Minibinder replacements against a glycosyltransferase-like domain

The target is a glycosyltransferase subfamily 4-like N-terminal domain-containing protein from Hyphomicrobiales.

Target sequence: MTARAVLVIHLSSRENGNKVLKFIEDLREQGDSVTVLASSETTSMYADLAVTVWPDGAPRGVLRLLALVRRISWAQFAAIHDFDASRRTKAYRWFIRPSPPWYVSPFVRVSGGTAGSR

Starting binder: MTDEEADYFMDEIDRLFELAEKEGYKKALKELERLYEEFEKKADPGYAEERELLKLALMFFKARA

Predicted complex (target, then binder):
Amino acid sequence: MTARAVLVIHLSSRENGNKVLKFIEDLREQGDSVTVLASSETTSMYADLAVTVWPDGAPRGVLRLLALVRRISWAQFAAIHDFDASRRTKAYRWFIRPSPPWYVSPFVRVSGGTAGSR
Amino acid sequence: MTDEEADYFMDEIDRLFELAEKEGYKKALKELERLYEEFEKKADPGYAEERELLKLALMFFKARA
């Protein structure tokens, strides 16, 4: 049985990196084949992990955006887990076909109690 | 461009993609063309990226209409 291929989007170092790393570890323990869409800000976080890293996840310009969404589309991921949750990644979601299940994972800062605003 | 304008831009394109998936790209294309005309009228260089993204969306819709 072929491993389920999933994409995890982690483009900004502002996101809670440990939360993303834990999520990826859990996916791999479930037998998923994980690819990380990273940027220059986040790619070094994955240097020691046995995951596939696509380091150019924040391209500039429409032609490079098109190239990226075509690459994602061709891979036919079973799910996309978006830890960036930005206007940028919403635009990616518009153009990816076929449209996989897309999960926006909010980042929650805990400071002595209630979760932070989003 | 203000945060309100950015939200409007994103929300309208998002709505048109949903409309295209639900009711067909040919139907939604006309509305996307009107949205593009609206942003083209705004003659402000600060909308250049938005106009380029709309052009990409138009190409995407036309290929599927």

All structures and outcomes below are a model's predictions, plausible but never checked by experiment.

1. The binder first receives Asp14Glu/Leu53Phe. Asp14, in its first helix, hydrogen-bonds to target Trp94, and Leu53, in its third, rests against target Phe95. The result is a large predicted loss against the starting design, which remains the running best. The model cannot place the variant reliably. Both side chains grow, so crowding is possible, but neither can be singled out.

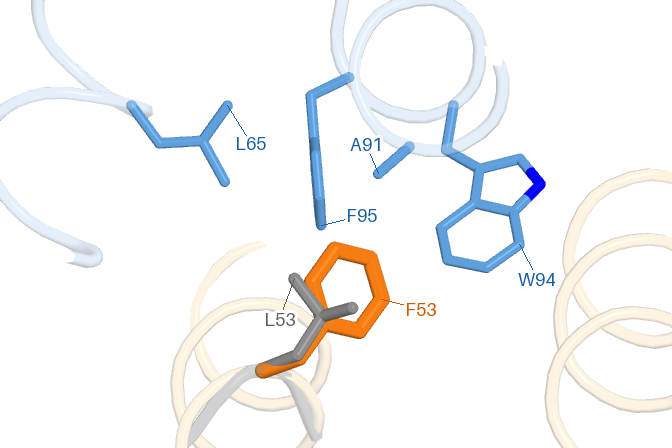
Leu53Phe overlaid on the earlier pose near target Leu65, Ala91, Trp94 and Phe95, with the old side chain gray, the new one orange and the target blue. Throughout, dashed lines are the polar contacts of just the one model drawn; the text counts only contacts that most of the models share.

2. Glu21Ser/Leu56Glu changes a first-helix salt bridge to target Arg97 and a third-helix contact with target Val62 and Phe95. The modelled interaction gets much weaker, and no dependable pose emerges. Serine cannot form the salt bridge, while glutamate probably brings a charge onto a greasy patch.

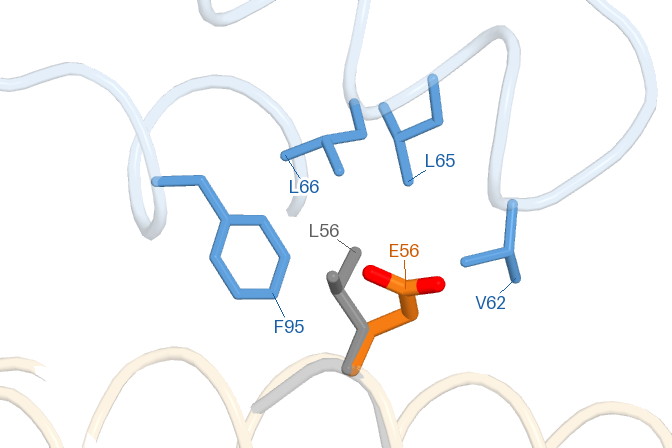
Leu56Glu overlaid on the earlier pose beside target Val62, Leu65, Leu66 and Phe95.

3. In Phe17Leu/Glu52Lys, the first helix's Phe17 starts out against target Trp94 and Phe95, while the third helix's Glu52 only grazes target Val62. A large predicted loss follows, with the binder's placement uncertain. Leucine may cover the two rings poorly, and lysine may be unwelcome near such a basic site.

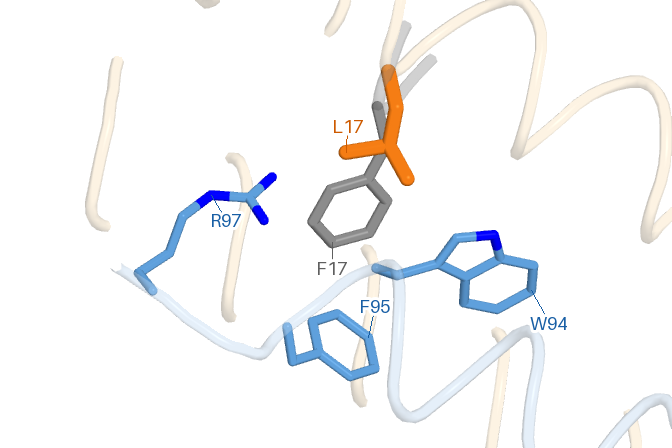
Phe17Leu with target Trp94, Phe95 and Arg97.

4. Next is Asp3Glu/Arg64Asn, at opposite ends of the binder. Asp3 brushes target Arg87, and Arg64 lies near the like-charged target Arg97. This pair makes the modelled interaction far weaker. Glu3 forms a salt bridge with Arg87, but Asn64 finds no steady partner and binder Tyr25 loses its hydrogen bond to Arg97. Gaining a bridge and removing a repulsion both sound helpful, so the contacts explain this poorly.

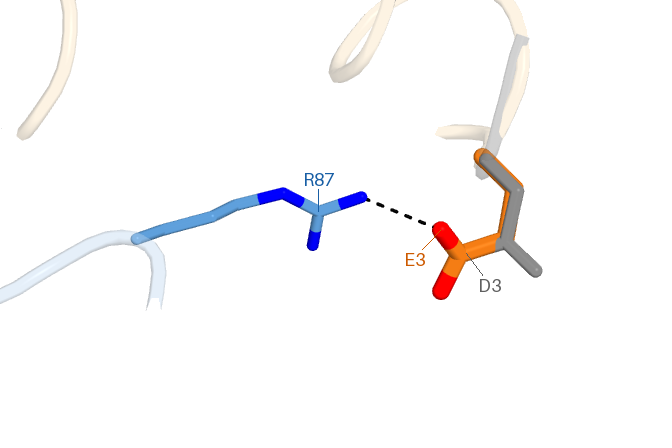
Asp3Glu beside target Arg87, with the old binder overlaid on the new pose.

5. Phe17Tyr/Phe60Glu alters both phenylalanines touching target Phe95. Phe17 also meets target Trp94, and Phe60, in the third helix, meets target Arg97. The predicted loss is large, and the model settles on no trustworthy arrangement. Added polarity around Phe95 is a plausible cause.

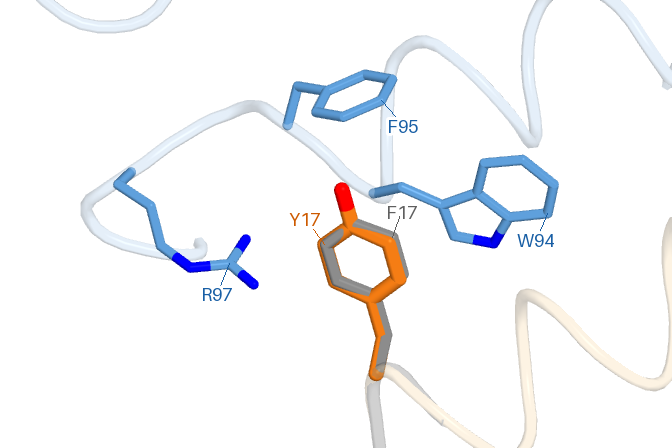
Phe17Tyr overlaid on the earlier pose near target Trp94, Phe95 and Arg97.

6. Leu53Val/Phe60Met replaces two third-helix residues that lean on target Phe95, with Phe60 also reaching target Arg97. The modelled interaction weakens sharply, leaving the pose in doubt. Both replacements are hydrophobic but smaller, which suggests that shape and bulk matter too.

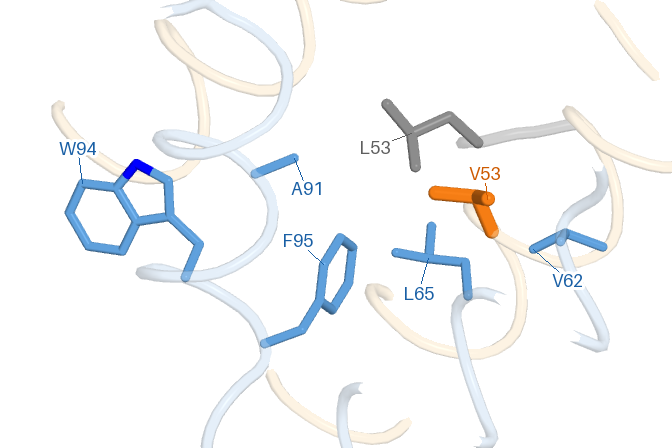
Leu53Val among target Val62, Leu65, Ala91, Trp94 and Phe95.

7. Tyr25Arg/Phe60Leu involves two partners of target Arg97: Tyr25 hydrogen-bonds to it from the second helix, and Phe60 lies against it and target Phe95. The outcome is a large predicted loss. Arg25 makes no lasting contact, and Leu60 keeps only Phe95. The binder shifts, separating its Glu21 from Arg97 and its Met10 from target Lys90. Stripping Arg97 of partners probably loosens this end of the interface.

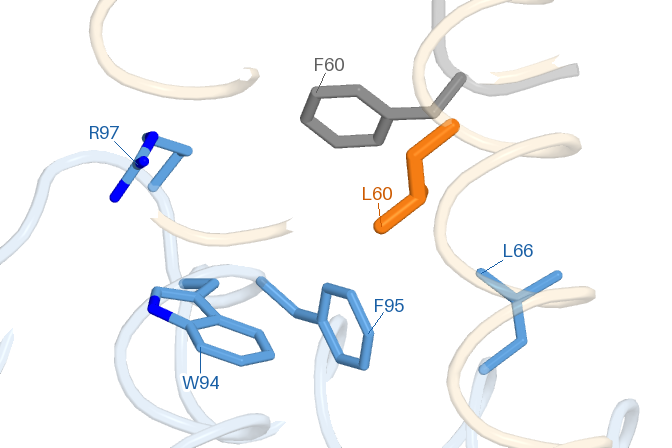
Phe60Leu with target Leu66, Trp94, Phe95 and Arg97.

8. Glu52Asp/Leu53Phe changes neighbours in the third helix, where Glu52 skims target Val62 and Leu53 touches target Phe95. The modelled interaction gets stronger, and this becomes the running best. Asp52 nestles against target Gly61 and Val62, while Phe53 reaches target Leu65, Arg88 and Ala91. Binder Asp3 gains a backbone hydrogen bond with target Arg87, and binder Asp11 and Asp14 engage target Lys90, although Tyr25's hydrogen bond goes. The ring may fill the space between two target helices better. Since it also featured in round 1, its value seems to depend on the accompanying replacement.

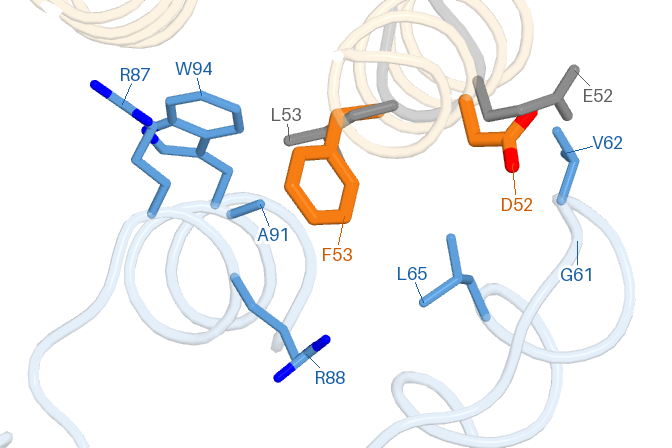
Leu53Phe and Glu52Asp near target Gly61, Val62, Leu65, Arg88 and Ala91, with the old binder overlaid on the new pose.

9. On that background comes Glu50Gln/Ala57Phe, both in the third helix. Glu50 lightly touches target Arg87, and Ala57 sits against target Phe95. A large predicted loss results, with no reliable placement. There may be no room for a ring where alanine fitted, though the lost charge could also contribute.

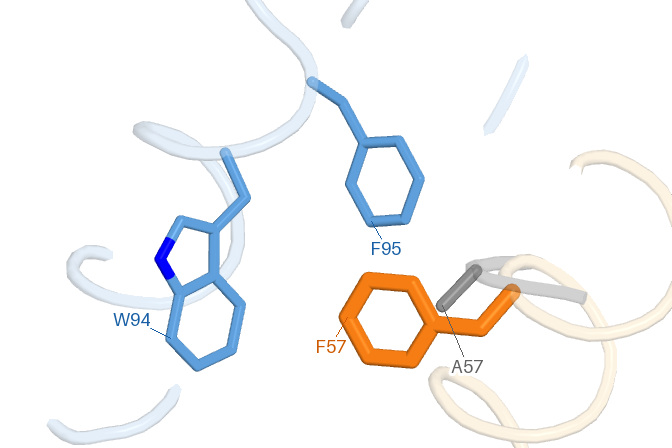
Ala57Phe beside target Trp94 and Phe95.

10. Asp11Trp/Glu49Trp swaps out two salt-bridging residues, Asp11 in the first helix paired with target Lys90 and Glu49 in the third with target Arg88. The modelled interaction is far weaker and the pose uncertain. Tryptophan adds bulk without offsetting either positive charge, a likely reason.

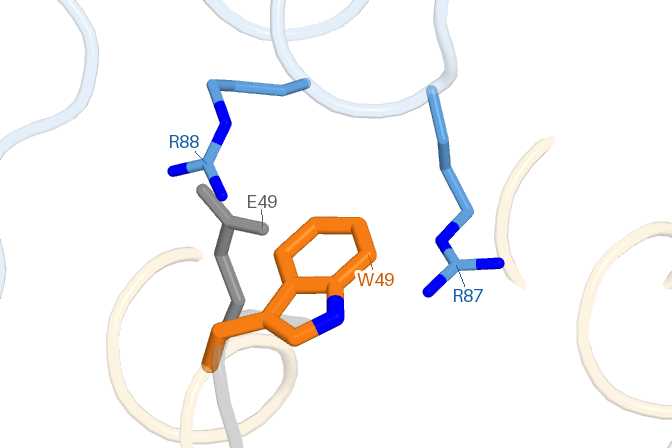
Glu49Trp beside target Arg87 and Arg88.

11. Asp11Val/Glu21Asp changes the first-helix residues that bridge to target Lys90 and Arg97, respectively. Again the predicted loss is large, and the model cannot say where the binder sits. Valine removes one charge, and the shorter aspartate may hold the other out of reach.

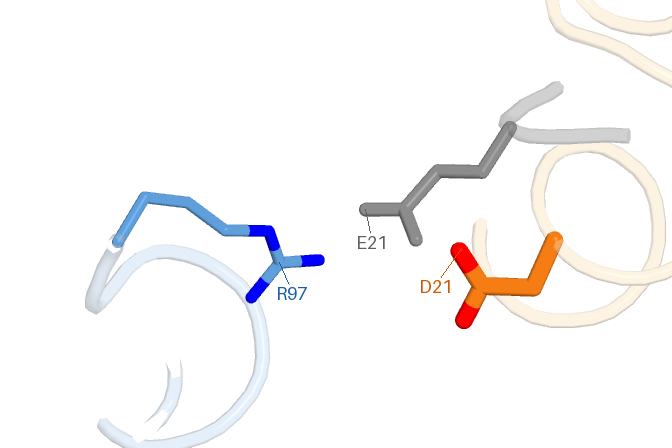
Glu21Asp with target Arg97.

12. With Asp3Glu/Lys55Val, the old Asp3 has a salt bridge and a backbone hydrogen bond with target Arg87, and the third helix's Lys55 lies against target Val62. This gives a predicted gain and a new running best. Glu3 keeps the bridge and Val55 keeps the Val62 contact, while binder Glu50 moves against Arg87 and binder Ala6 leaves it. Valine plausibly suits a hydrophobic neighbour and removes positive charge near a basic target. Asp3Glu was also in round 4's loss, which hints that Val55 matters, but neither is tested alone.

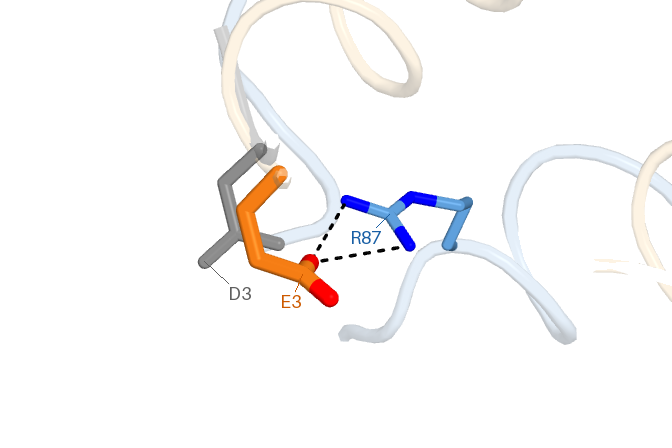
Asp3Glu with target Arg87.

13. Met10Phe/Phe60Leu is tried next. Met10, in the first helix, spans target Arg87 and Trp94, and Phe60 spans target Phe95 and Arg97. The modelled interaction becomes much weaker. Phe10 keeps both partners and adds target Ala91, and binder Phe53 reaches target Tyr92, but Leu60 misses Arg97, as in round 7. Extra contacts evidently guarantee nothing, and the missing ring at 60 is a recurring suspect.

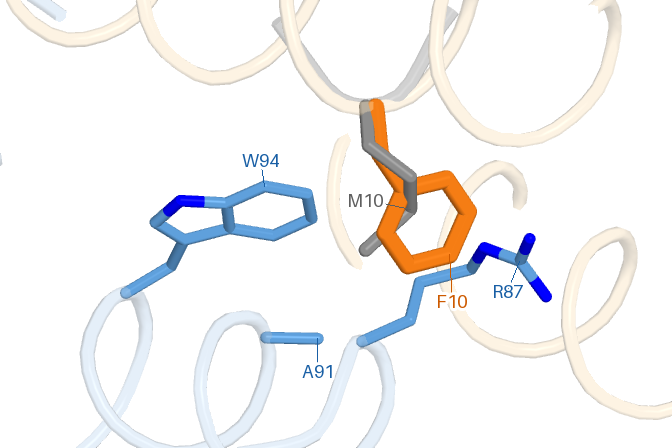
Met10Phe among target Arg87, Ala91 and Trp94.

14. In Asp14Glu/Met59Ile, Asp14 touches target Lys90 and hydrogen-bonds to target Trp94, while the third helix's Met59 grazes target Val62 and Leu66. The prediction is essentially unchanged, so the running best stays. Glu14 gives up the hydrogen bond but still touches Trp94 and bridges to target Lys90 and Arg93, perhaps an even trade. Ile59 remains peripheral. Glu14 and Phe53 coexist here, so round 1 cannot reflect a simple clash between them.

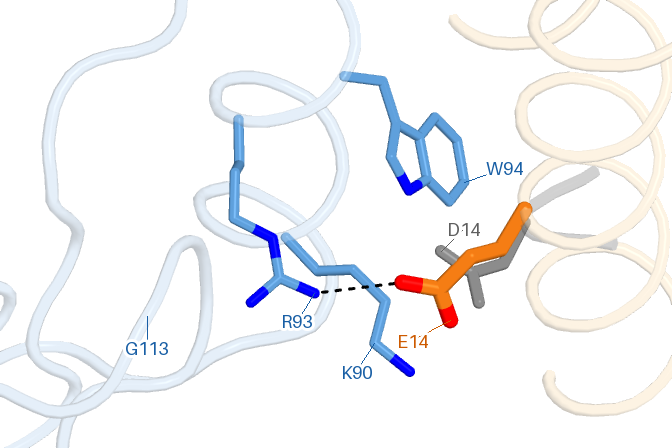
Asp14Glu near target Lys90, Arg93 and Trp94.

15. Glu3Tyr/Asp11Ser replaces the first-helix acids paired with target Arg87 and Lys90. It brings a large predicted loss. Tyr3 only brushes Arg87, and Ser11 has no steady partner. Binder Asp14 takes over the Lys90 bridge and binder Glu18 meets target Trp94, but binder Met10 and Ile13 lose that ring. The two acids may help keep the helix aligned on it.

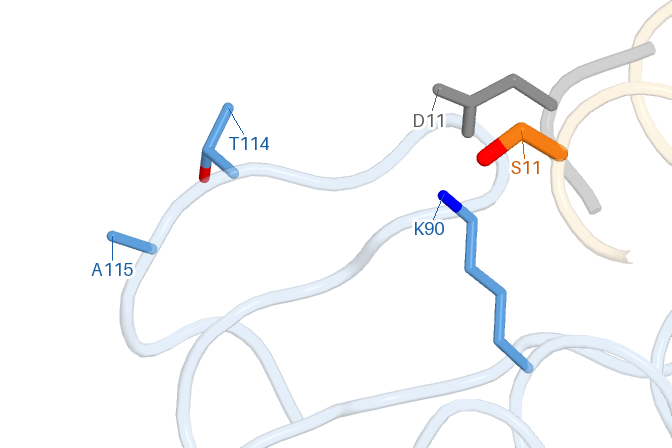
Asp11Ser near target Lys90, Thr114 and Ala115.

16. Met10Gln/Asp14Pro changes two residues touching target Trp94, with Met10 also on target Arg87 and Asp14 on target Lys90. The modelled interaction gets weaker. Gln10 hydrogen-bonds to the Arg87 backbone but leaves Trp94, and Pro14 touches Trp94 without a hydrogen bond. Binder Phe17 and Phe53 gain contacts, while Leu56 and Phe60 each lose one. Poorer coverage of Trp94 and proline's strain on the helix are both plausible causes.

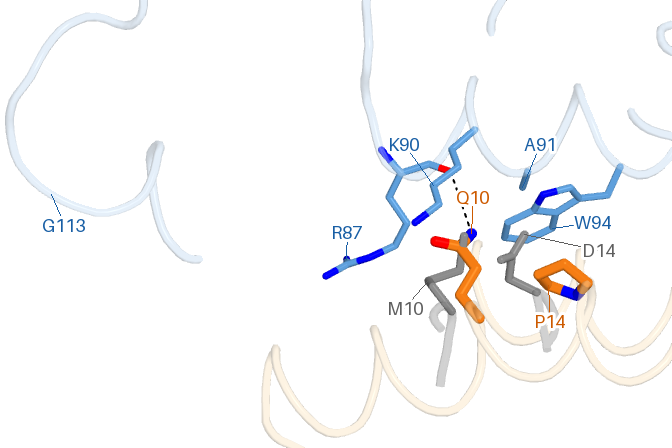
Met10Gln and Asp14Pro near target Arg87, Lys90, Ala91 and Trp94.

17. Ala6Leu/Leu56Met alters a first-helix residue just within reach of target Arg87 and a third-helix residue seated on target Leu65, Leu66 and Phe95. The modelled interaction holds about level, and neither replacement is kept. Met56 retains all three partners and adds target Val62. Leu6 presses against Arg87 and binder Glu3 gains a backbone hydrogen bond there, but binder Glu50 loses its bridge to that arginine, so the effects may cancel.

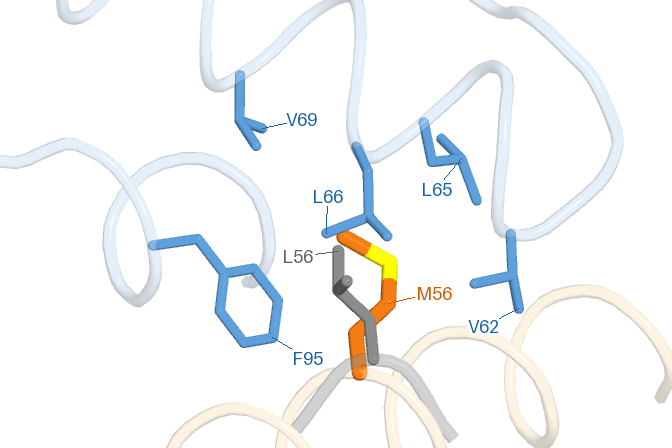
Leu56Met among target Val62, Leu65, Leu66, Val69 and Phe95.

The best design overall comes from round 12 and carries Asp3Glu/Glu52Asp/Leu53Phe/Lys55Val. It shows a large predicted gain over the start, and its interface is modelled with confidence.

Final binder: MTEEEADYFMDEIDRLFELAEKEGYKKALKELERLYEEFEKKADPGYAEERDFLVLALMFFKARA

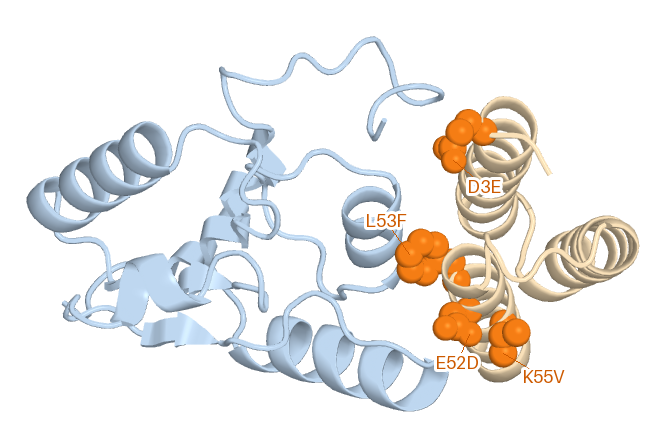
The final complex, with the target pale blue, the binder pale orange and the side chains that differ from the start as orange spheres.

The predictions favor a hydrophobic centre edged with acids, though paired replacements make each position's role an inference. Target Trp94 and Phe95 are best covered by binder Met10, Ile13, Phe17, a small Ala57 and an aromatic Phe60, with Asp14 hydrogen-bonding to Trp94. Around target Val62, Leu65, Leu66 and Ala91, the preferred set is Phe53, Val55 and leucine or methionine at 56, with a short Asp52 beside them. The target's basic residues call for carboxylates: binder Glu3, Asp7 and Glu50 for Arg87, Glu49 for Arg88, and Asp11 for Lys90. The predictions argue against removing those acids or changing Glu21, shrinking or polarizing Phe17 and Phe60, putting charge at 56 or bulk at 57, and placing proline within the first helix.